The target is an archaeal protein annotated as a regulator of competence-specific genes, or possibly one domain of it.

Target sequence: MTKWKKASEELGELIGESVSEYEVEFRKMFGSPVYFVNGNMFIGVHGDGIMLRLQEEDQQKLYDEYDEAAPFTPNGRRMREYALIPPAVYDDEIEFRKWLDISYSYVSSLPKKEKKEKKKKAAPKKTKKSEK

Starting design, a 70-residue minibinder: QALRLSGGGVLTPEEKRRVAQYQNEQWDRFAELMDRMDRDGLTPELREAYNEFMEDQDRFNKMMEQYEQQ

Here is the predicted structure of the unmutated complex.
Amino acid sequence: MTKWKKASEELGELIGESVSEYEVEFRKMFGSPVYFVNGNMFIGVHGDGIMLRLQEEDQQKLYDEYDEAAPFTPNGRRMREYALIPPAVYDDEIEFRKWLDISYSYVSSLPKKEKKEKKKKAAPKKTKKSEK
Amino acid sequence: QALRLSGGGVLTPEEKRRVAQYQNEQWDRFAELMDRMDRDGLTPELREAYNEFMEDQDRFNKMMEQYEQQ
């Protein structure tokens, strides 16, 4: 039985606005809007949920504070450093910003996955391409 | 493993199931790639596998454009 659901457009707009001040790259990952930091996945929407990359210690804090927070398990397989952020977090701008900052700081510290030549971005960022 | 659709602009119920199954498979594939990269680092083999994954994503996105415009 498949567990994949179409990503919520409202949540996609929410995270897009919420991460606009970070240095991120947008990509649609098989129907899900996802943002990356230096090639490392940062935050995304899967179905009606927001998934956020957090190291294990911070996941534990999240689970201790929010009963509705859960590990991200899209196909019954847990994706190790990912948690589902509940509405109690993402509907509160101040609380959401706190967890975004925690996540962004961690993900920014990870080894970069884009080392050689970067492909041109097709993200909603300003498109200032001259030649090529 | 390639996803194939009729191209009629509207997904049939069976096609919707195949798309959902394909998306699940690709998310599992992505999770596996991330686990391997965390364990082994970005080896040439993993870079190639990651590039193939990203190409399949681009192909899927292009295929779905004809249905999303409905």
């Amino acid at each position: 039985m498949t567990k994949w659901k179409k990503a919520s457009e409202e949540l996609g707009e929410l995270i897009g606005e919420s991460v606009s001040e970070y240095e991120v790259e947008f990509r649609k990952m098989f129907g899900s809007p996802v943002y990356f930091v230096n090639g490392n996945m940062f935050i995304g929407v899967h179905g009606d949920g927001i998934m956020l990359r957090l190291q294990e210690e911070d996941q534990q804090k999240l689970y201790d504070e929010y009963d509705e927070a859960a590990p991200f398990t899209p196909n019954g397989r847990r994706m190790r450093e990912y948690a589902l952020i509940p509405p109690a977090v993402y509907d509160d701008e101040i609380e959401f910003r706190k967890w975004l900052d925690i996540s962004y700081s961690y993900v920014s510290s990870l080894p970069k996955k884009e080392k050689k030549e970067k492909k041109k971005k097709a993200a909603p960022k300003k498109t200032k391409k001259s030649e090529k | 493993q390639a996803l194939r659709l009729s191209g009629g602009g509207v997904l049939t119920p069976e096609e919707k199931r195949r798309v959902a199954q394909y998306q699940n498979e690709q998310w599992d594939r992505f999770a596996e790639l991330m686990d391997r990269m965390d364990r082994d680092g970005l080896t040439p083999e993993l870079r190639e596998a990651y590039n193939e994954f990203m190409e399949d994503q681009d192909r899927f996105n292009k295929m779905m454009e004809q249905y999303e415009q409905q």

The binder's two helices lie across a site made of strands and loops. Target Met29, Phe30, Met41, Met51, Phe72 and Met79 offer a hydrophobic surface, while Arg27, Lys28, Arg77, Arg80 and Lys113 supply positive charge. All structures and binding outcomes here are computed, not measured. Each mutant is built on the current lead, the best design so far, and compared with it.

## Q23Y/D38F/F53Y

Binder Gln23 touches target Trp4 and Phe30 and hydrogen-bonds to the latter's backbone. Binder Asp38 forms a salt bridge with target Arg80, and binder Phe53 rests on target Met29 and Phe30. Carrying Q23Y/D38F/F53Y, the binder is predicted to attach about as firmly, so the lead stays. The pose changes, however: Tyr23 meets target Arg80, Glu81 and Tyr82, Phe38 reaches Trp4, and Tyr53 grazes Met79. Similar outcomes can hide different interfaces.

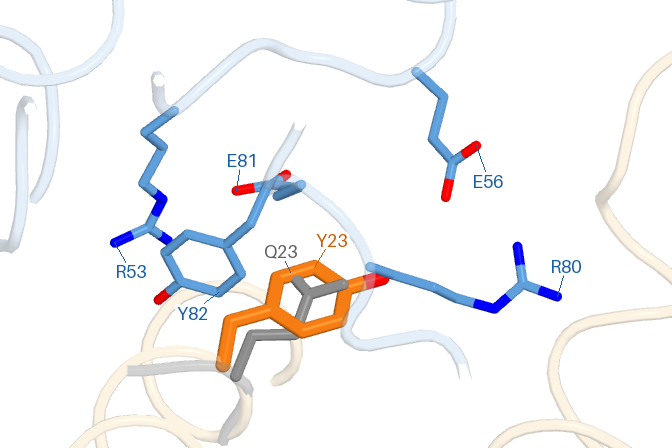
Q23Y near target Arg80, Glu81 and Tyr82, with the old binder laid onto the new pose (old side chain gray, new orange, target residues blue). The close-ups each come from a single predicted structure, whose polar contacts are dashed; only those that persist from model to model count as bonds in the text.

## Q26Y/R47K

Binder Gln26 lies against target Phe30, while binder Arg47 just brushes target Lys113. The Q26Y/R47K mutant is expected to bind less strongly and is dropped. No reliable pose emerges, and this pair alone cannot show which mutation is responsible.

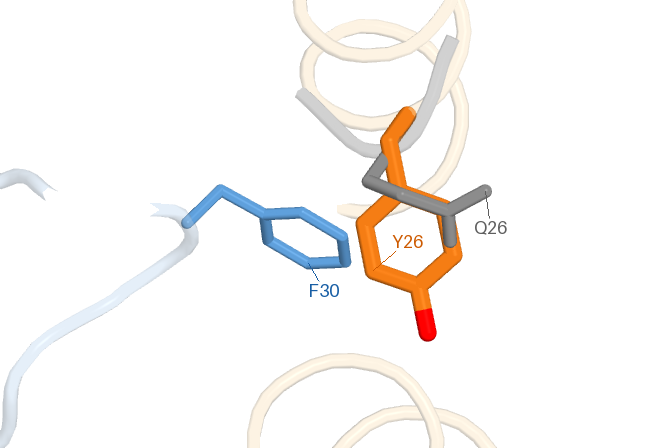
Q26Y beside target Phe30.

## D35Q/M37D

On the binder's first helix, Asp35 pairs with target Arg77, and Met37 leans on target Lys113. Taken together, D35Q/M37D appears to disfavor binding in the model and is discarded. Its pose is uncertain, but losing both a salt bridge and a nonpolar contact is a plausible cause.

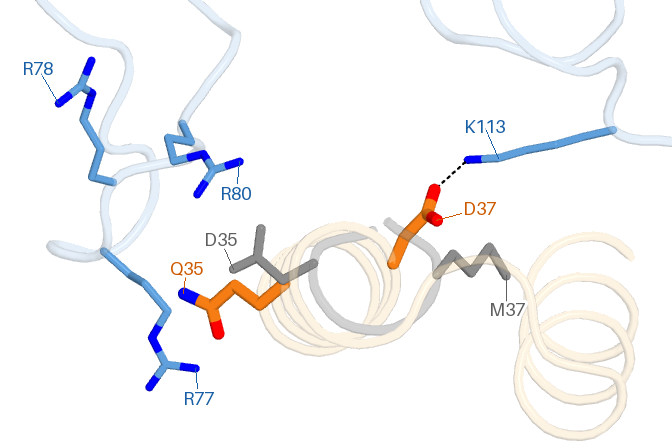
D35Q/M37D with target Arg77, Arg80 and Lys113.

## E68H

Glu68, in the binder's tail, forms a salt bridge with target Lys28. The E68H mutant roughly keeps the predicted binding strength of the current lead and is not adopted. The binder sits differently, and His68 finds no lasting partner, suggesting that this bridge is dispensable.

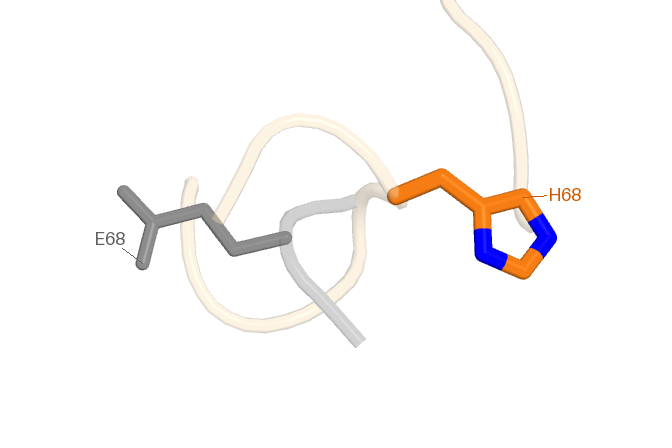
E68H, with the old binder laid onto the new pose and no target residue near enough to draw.

## M54L

Met54, on the binder's second helix, rests against target Arg27. With M54L, the modelled association seems to hold, and the lead is unchanged. Leu54 touches target Arg27 and Lys115, so another aliphatic side chain apparently serves here. Changes elsewhere may cancel out: binder Asp38, for example, trades target Arg80 for Lys113.

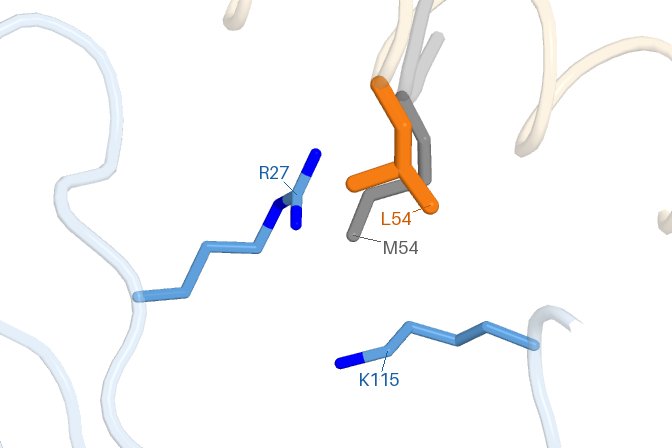
M54L with target Arg27 and Lys115.

## D56Y

Binder Asp56 only grazes target Phe30. In the D56Y mutant, the predicted interaction is weakened, so aspartate stays. The binder cannot be placed reliably, and so slight an original contact does not explain the loss.

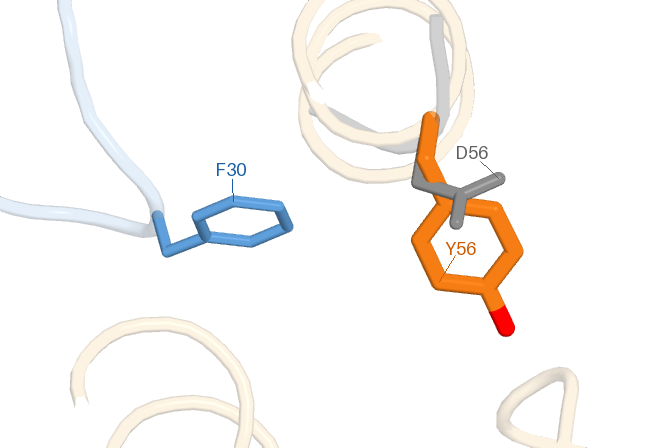
D56Y near target Phe30, with the mutant laid onto the earlier pose.

## W27K

Binder Trp27, on the first helix, nestles among target Ser32, His46, Met51 and Phe72. Carrying W27K, the binder is predicted to attach less firmly, and tryptophan is retained. The mutant has no dependable pose. A flexible, charged lysine is probably a poor substitute for a broad ring against methionine and phenylalanine.

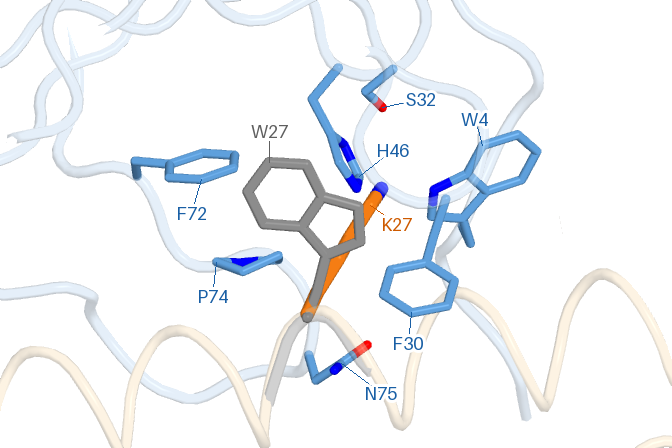
W27K laid onto the earlier pose, among target Ser32, His46 and Phe72.

## R47W

Binder Arg47, on the second helix, makes glancing contact with target Lys113. The R47W mutant is expected to bind about as strongly and is not kept. Trp47 lies against target Lys113 and Glu114, but binder Leu42 loses its contact with that lysine, perhaps offsetting the gain.

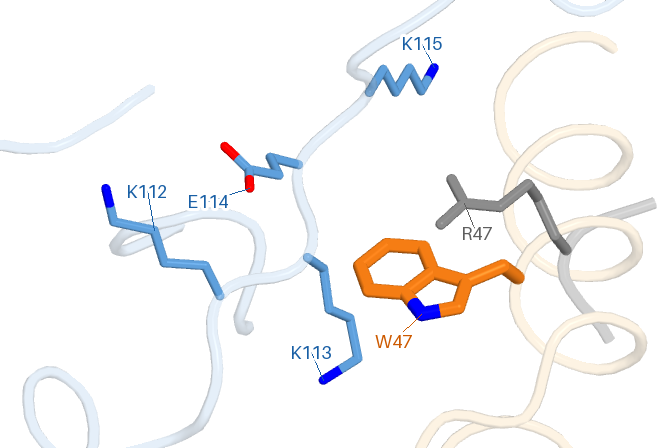
R47W beside target Lys112, Lys113, Glu114 and Lys115.

## Q26Y

Binder Gln26, which touches target Phe30, now changes alone. Taken on its own, Q26Y appears to disfavor predicted binding strongly, and the lead stands. With no trustworthy pose, the cause is unclear, though this mutation could account for the earlier Q26Y/R47K result. Placing one aromatic ring near another does not guarantee useful stacking.

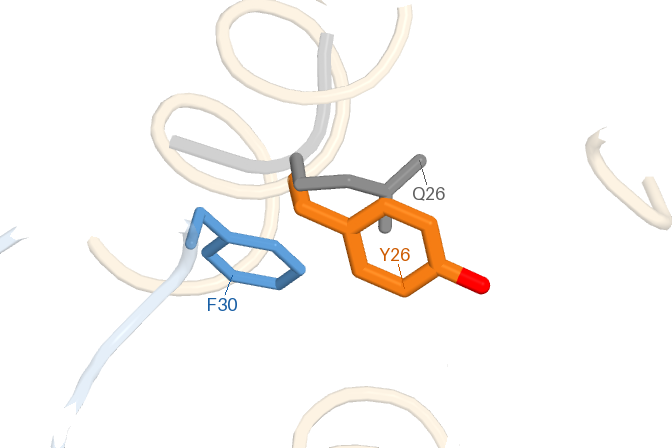
Q26Y next to target Phe30.

## K62E

Lys62, on the binder's second helix, has no consistent target contact. The interaction made by the K62E mutant gains predicted strength, and it becomes the current lead. Glu62 has no steady partner either, and binder Gln23 loses its hydrogen bond to target Phe30, so contacts do not explain the gain. Reversing the charge may improve long-range attraction to this basic target.

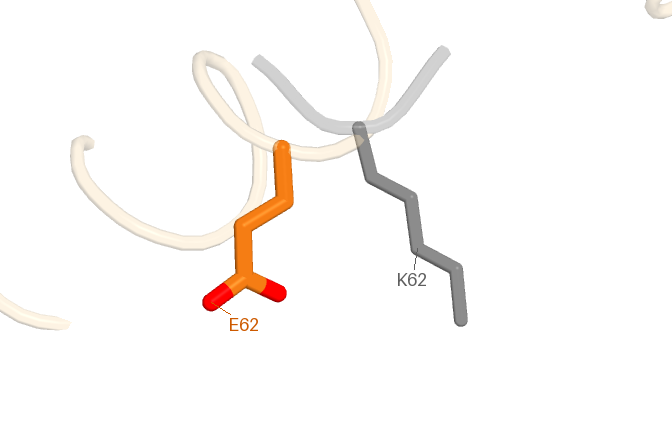
K62E, with no target residue close enough to draw.

## D35T/M37G/E48M

Binder Asp35 bridges to target Arg77 and binder Met37 touches target Lys113, while binder Glu48 has no regular partner. With D35T/M37G/E48M, the computed association seems to deteriorate sharply, and the mutant is discarded. No clear pose is found. Glycine may destabilize the helix, and removing two acids may reduce attraction, but these effects cannot be separated.

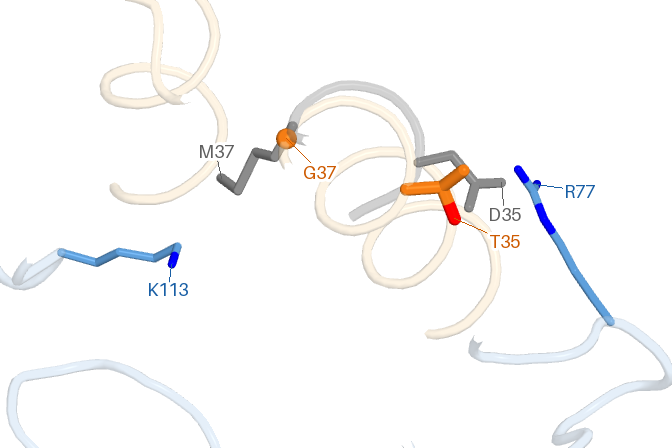
D35T/M37G laid onto the earlier pose, near target Arg77 and Lys113.

## M37F

Binder Met37 lies along target Lys113. In the M37F mutant, the modelled interaction is weakened, leaving the K62E lead in place. Phe37 touches the same lysine, so local contacts offer no explanation. Binder Arg47 now approaches target Lys115, and their like charges may contribute.

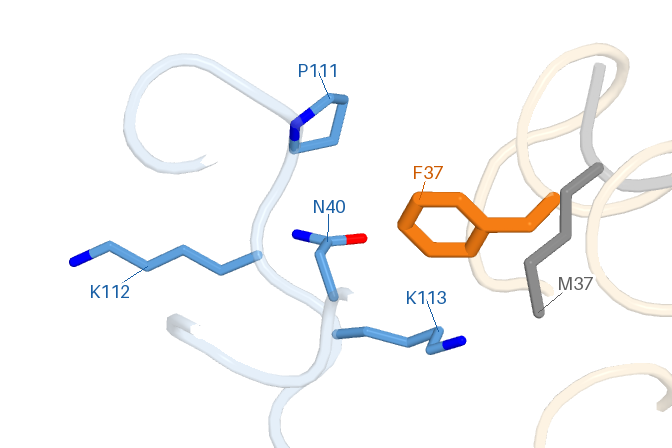
M37F with target Asn40, Pro111, Lys112 and Lys113.

## E32Y/M34E/D38R

Binder Glu32 pairs with target Arg77, while binder Met34 and Asp38 only skim target Met79 and Arg80, respectively, in this lead. Carrying E32Y/M34E/D38R, the binder is predicted to attach more firmly, and all three mutations join K62E.

Glu34 forms a salt bridge with target Arg53 and a hydrogen bond with Tyr82. Arg38 pairs with target Glu81, although it sits near the like charges of Arg53 and Arg80. Tyr32 makes no steady contact, and target Arg77 exchanges binder Glu32 and Asp35 for Asp28. The bonds around Glu34 are an attractive explanation, but no mutant isolates them.

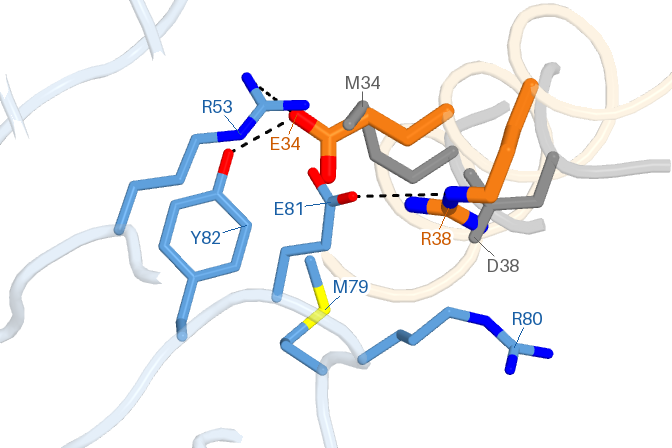
M34E/D38R among target Arg53, Arg80, Glu81 and Tyr82.

## Q26Y/F30W

Both chains have a Phe30. The target's touches binder Gln26, and the binder's rests on target Phe30, Met41, Met79 and Tyr82. The Q26Y/F30W mutant is expected to bind less strongly and is dropped. Tyr26 still touches target Phe30, while Trp30 meets target Phe36 and Met41, giving up its other partners. The larger ring may fit poorly, but Q26Y was already unfavorable alone.

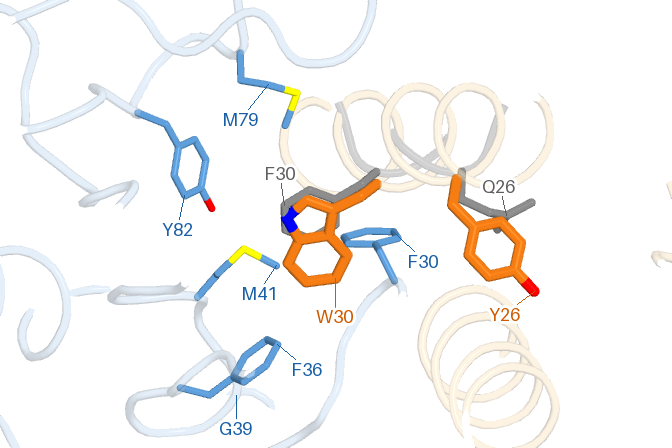
Q26Y/F30W with target Phe30, Phe36, Met41, Met79 and Tyr82.

## A20L

Binder Ala20 sits against target Lys3 and Trp4. Taken on its own, A20L appears neutral for predicted binding, so alanine remains. Leu20 touches target Thr2 instead, and binder Gln23 loses contact with target Phe30. The extra bulk seems merely to rearrange contacts.

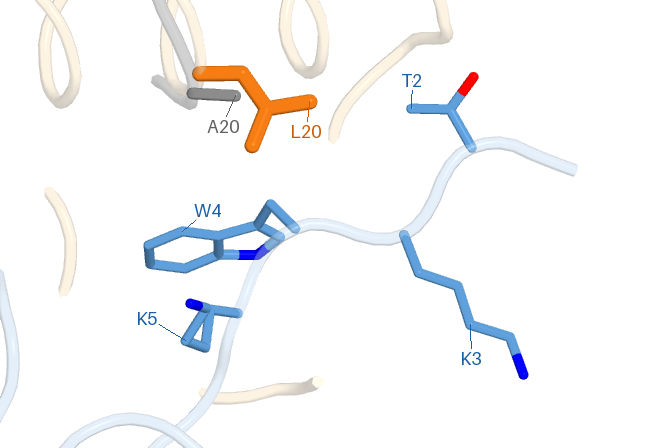
A20L beside target Thr2, Lys3, Trp4 and Lys5.

## M37F/R47M

Binder Met37 contacts target Lys113, and binder Arg47 brushes the target stretch from Lys112 to Lys115. The interaction made by the M37F/R47M mutant gains predicted strength over the current lead, and both mutations are kept.

Phe37 stays on target Lys113, Met47 lies against Lys113 and Glu114, and binder Leu42 and Arg17 gain target Pro111 and Met1, respectively. Removing a positive charge beside this lysine-rich loop may explain why M37F fares better here than alone. However, the lead has changed in between, and R47M is never tested singly.

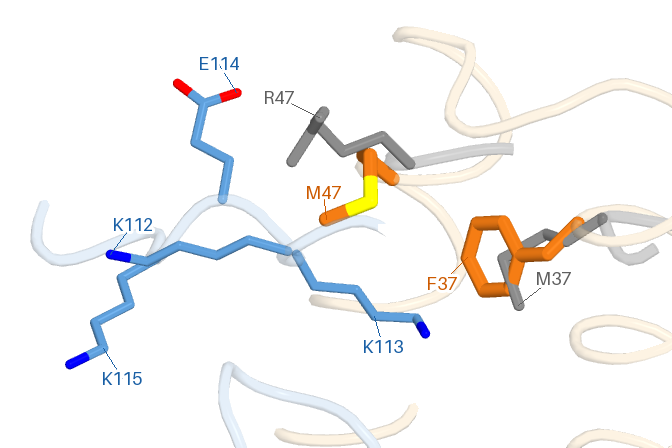
M37F/R47M with target Lys112, Lys113, Glu114 and Lys115.

## The resulting design

The best design carries E32Y/M34E/M37F/D38R/R47M/K62E. It is predicted to bind far better than the start, with a confidently modelled interface.

Final sequence: QALRLSGGGVLTPEEKRRVAQYQNEQWDRFAYLEDRFRRDGLTPELMEAYNEFMEDQDRFNEMMEQYEQQ

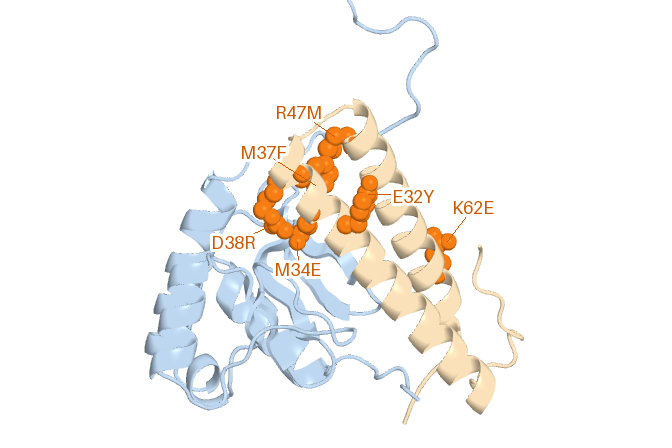
The final complex, with the target pale blue, the binder pale orange and the mutated side chains as orange spheres.

## What this target wants

The predictions favor a hydrophobic center, with binder Trp27, Phe30 and Phe53 covering the target's methionines and phenylalanines, and either methionine or leucine at binder position 54. Around it they favor acids: binder Asp28, Glu34, Asp35 and Asp58 pair with target Arg77, Arg53, Arg80 and Arg27, respectively, and binder Glu62 helps without steady contact. Beside target Lys113, they favor nonpolar Phe37 and Met47 as a pair, though Phe37 alone is unfavorable.

On the binder, the predictions argue against lysine at 27 and tyrosine at 26 or 56. More tentatively, since these changes only come in combination, they also disfavor tryptophan at 30, and removing Asp35 while placing aspartate or glycine at 37.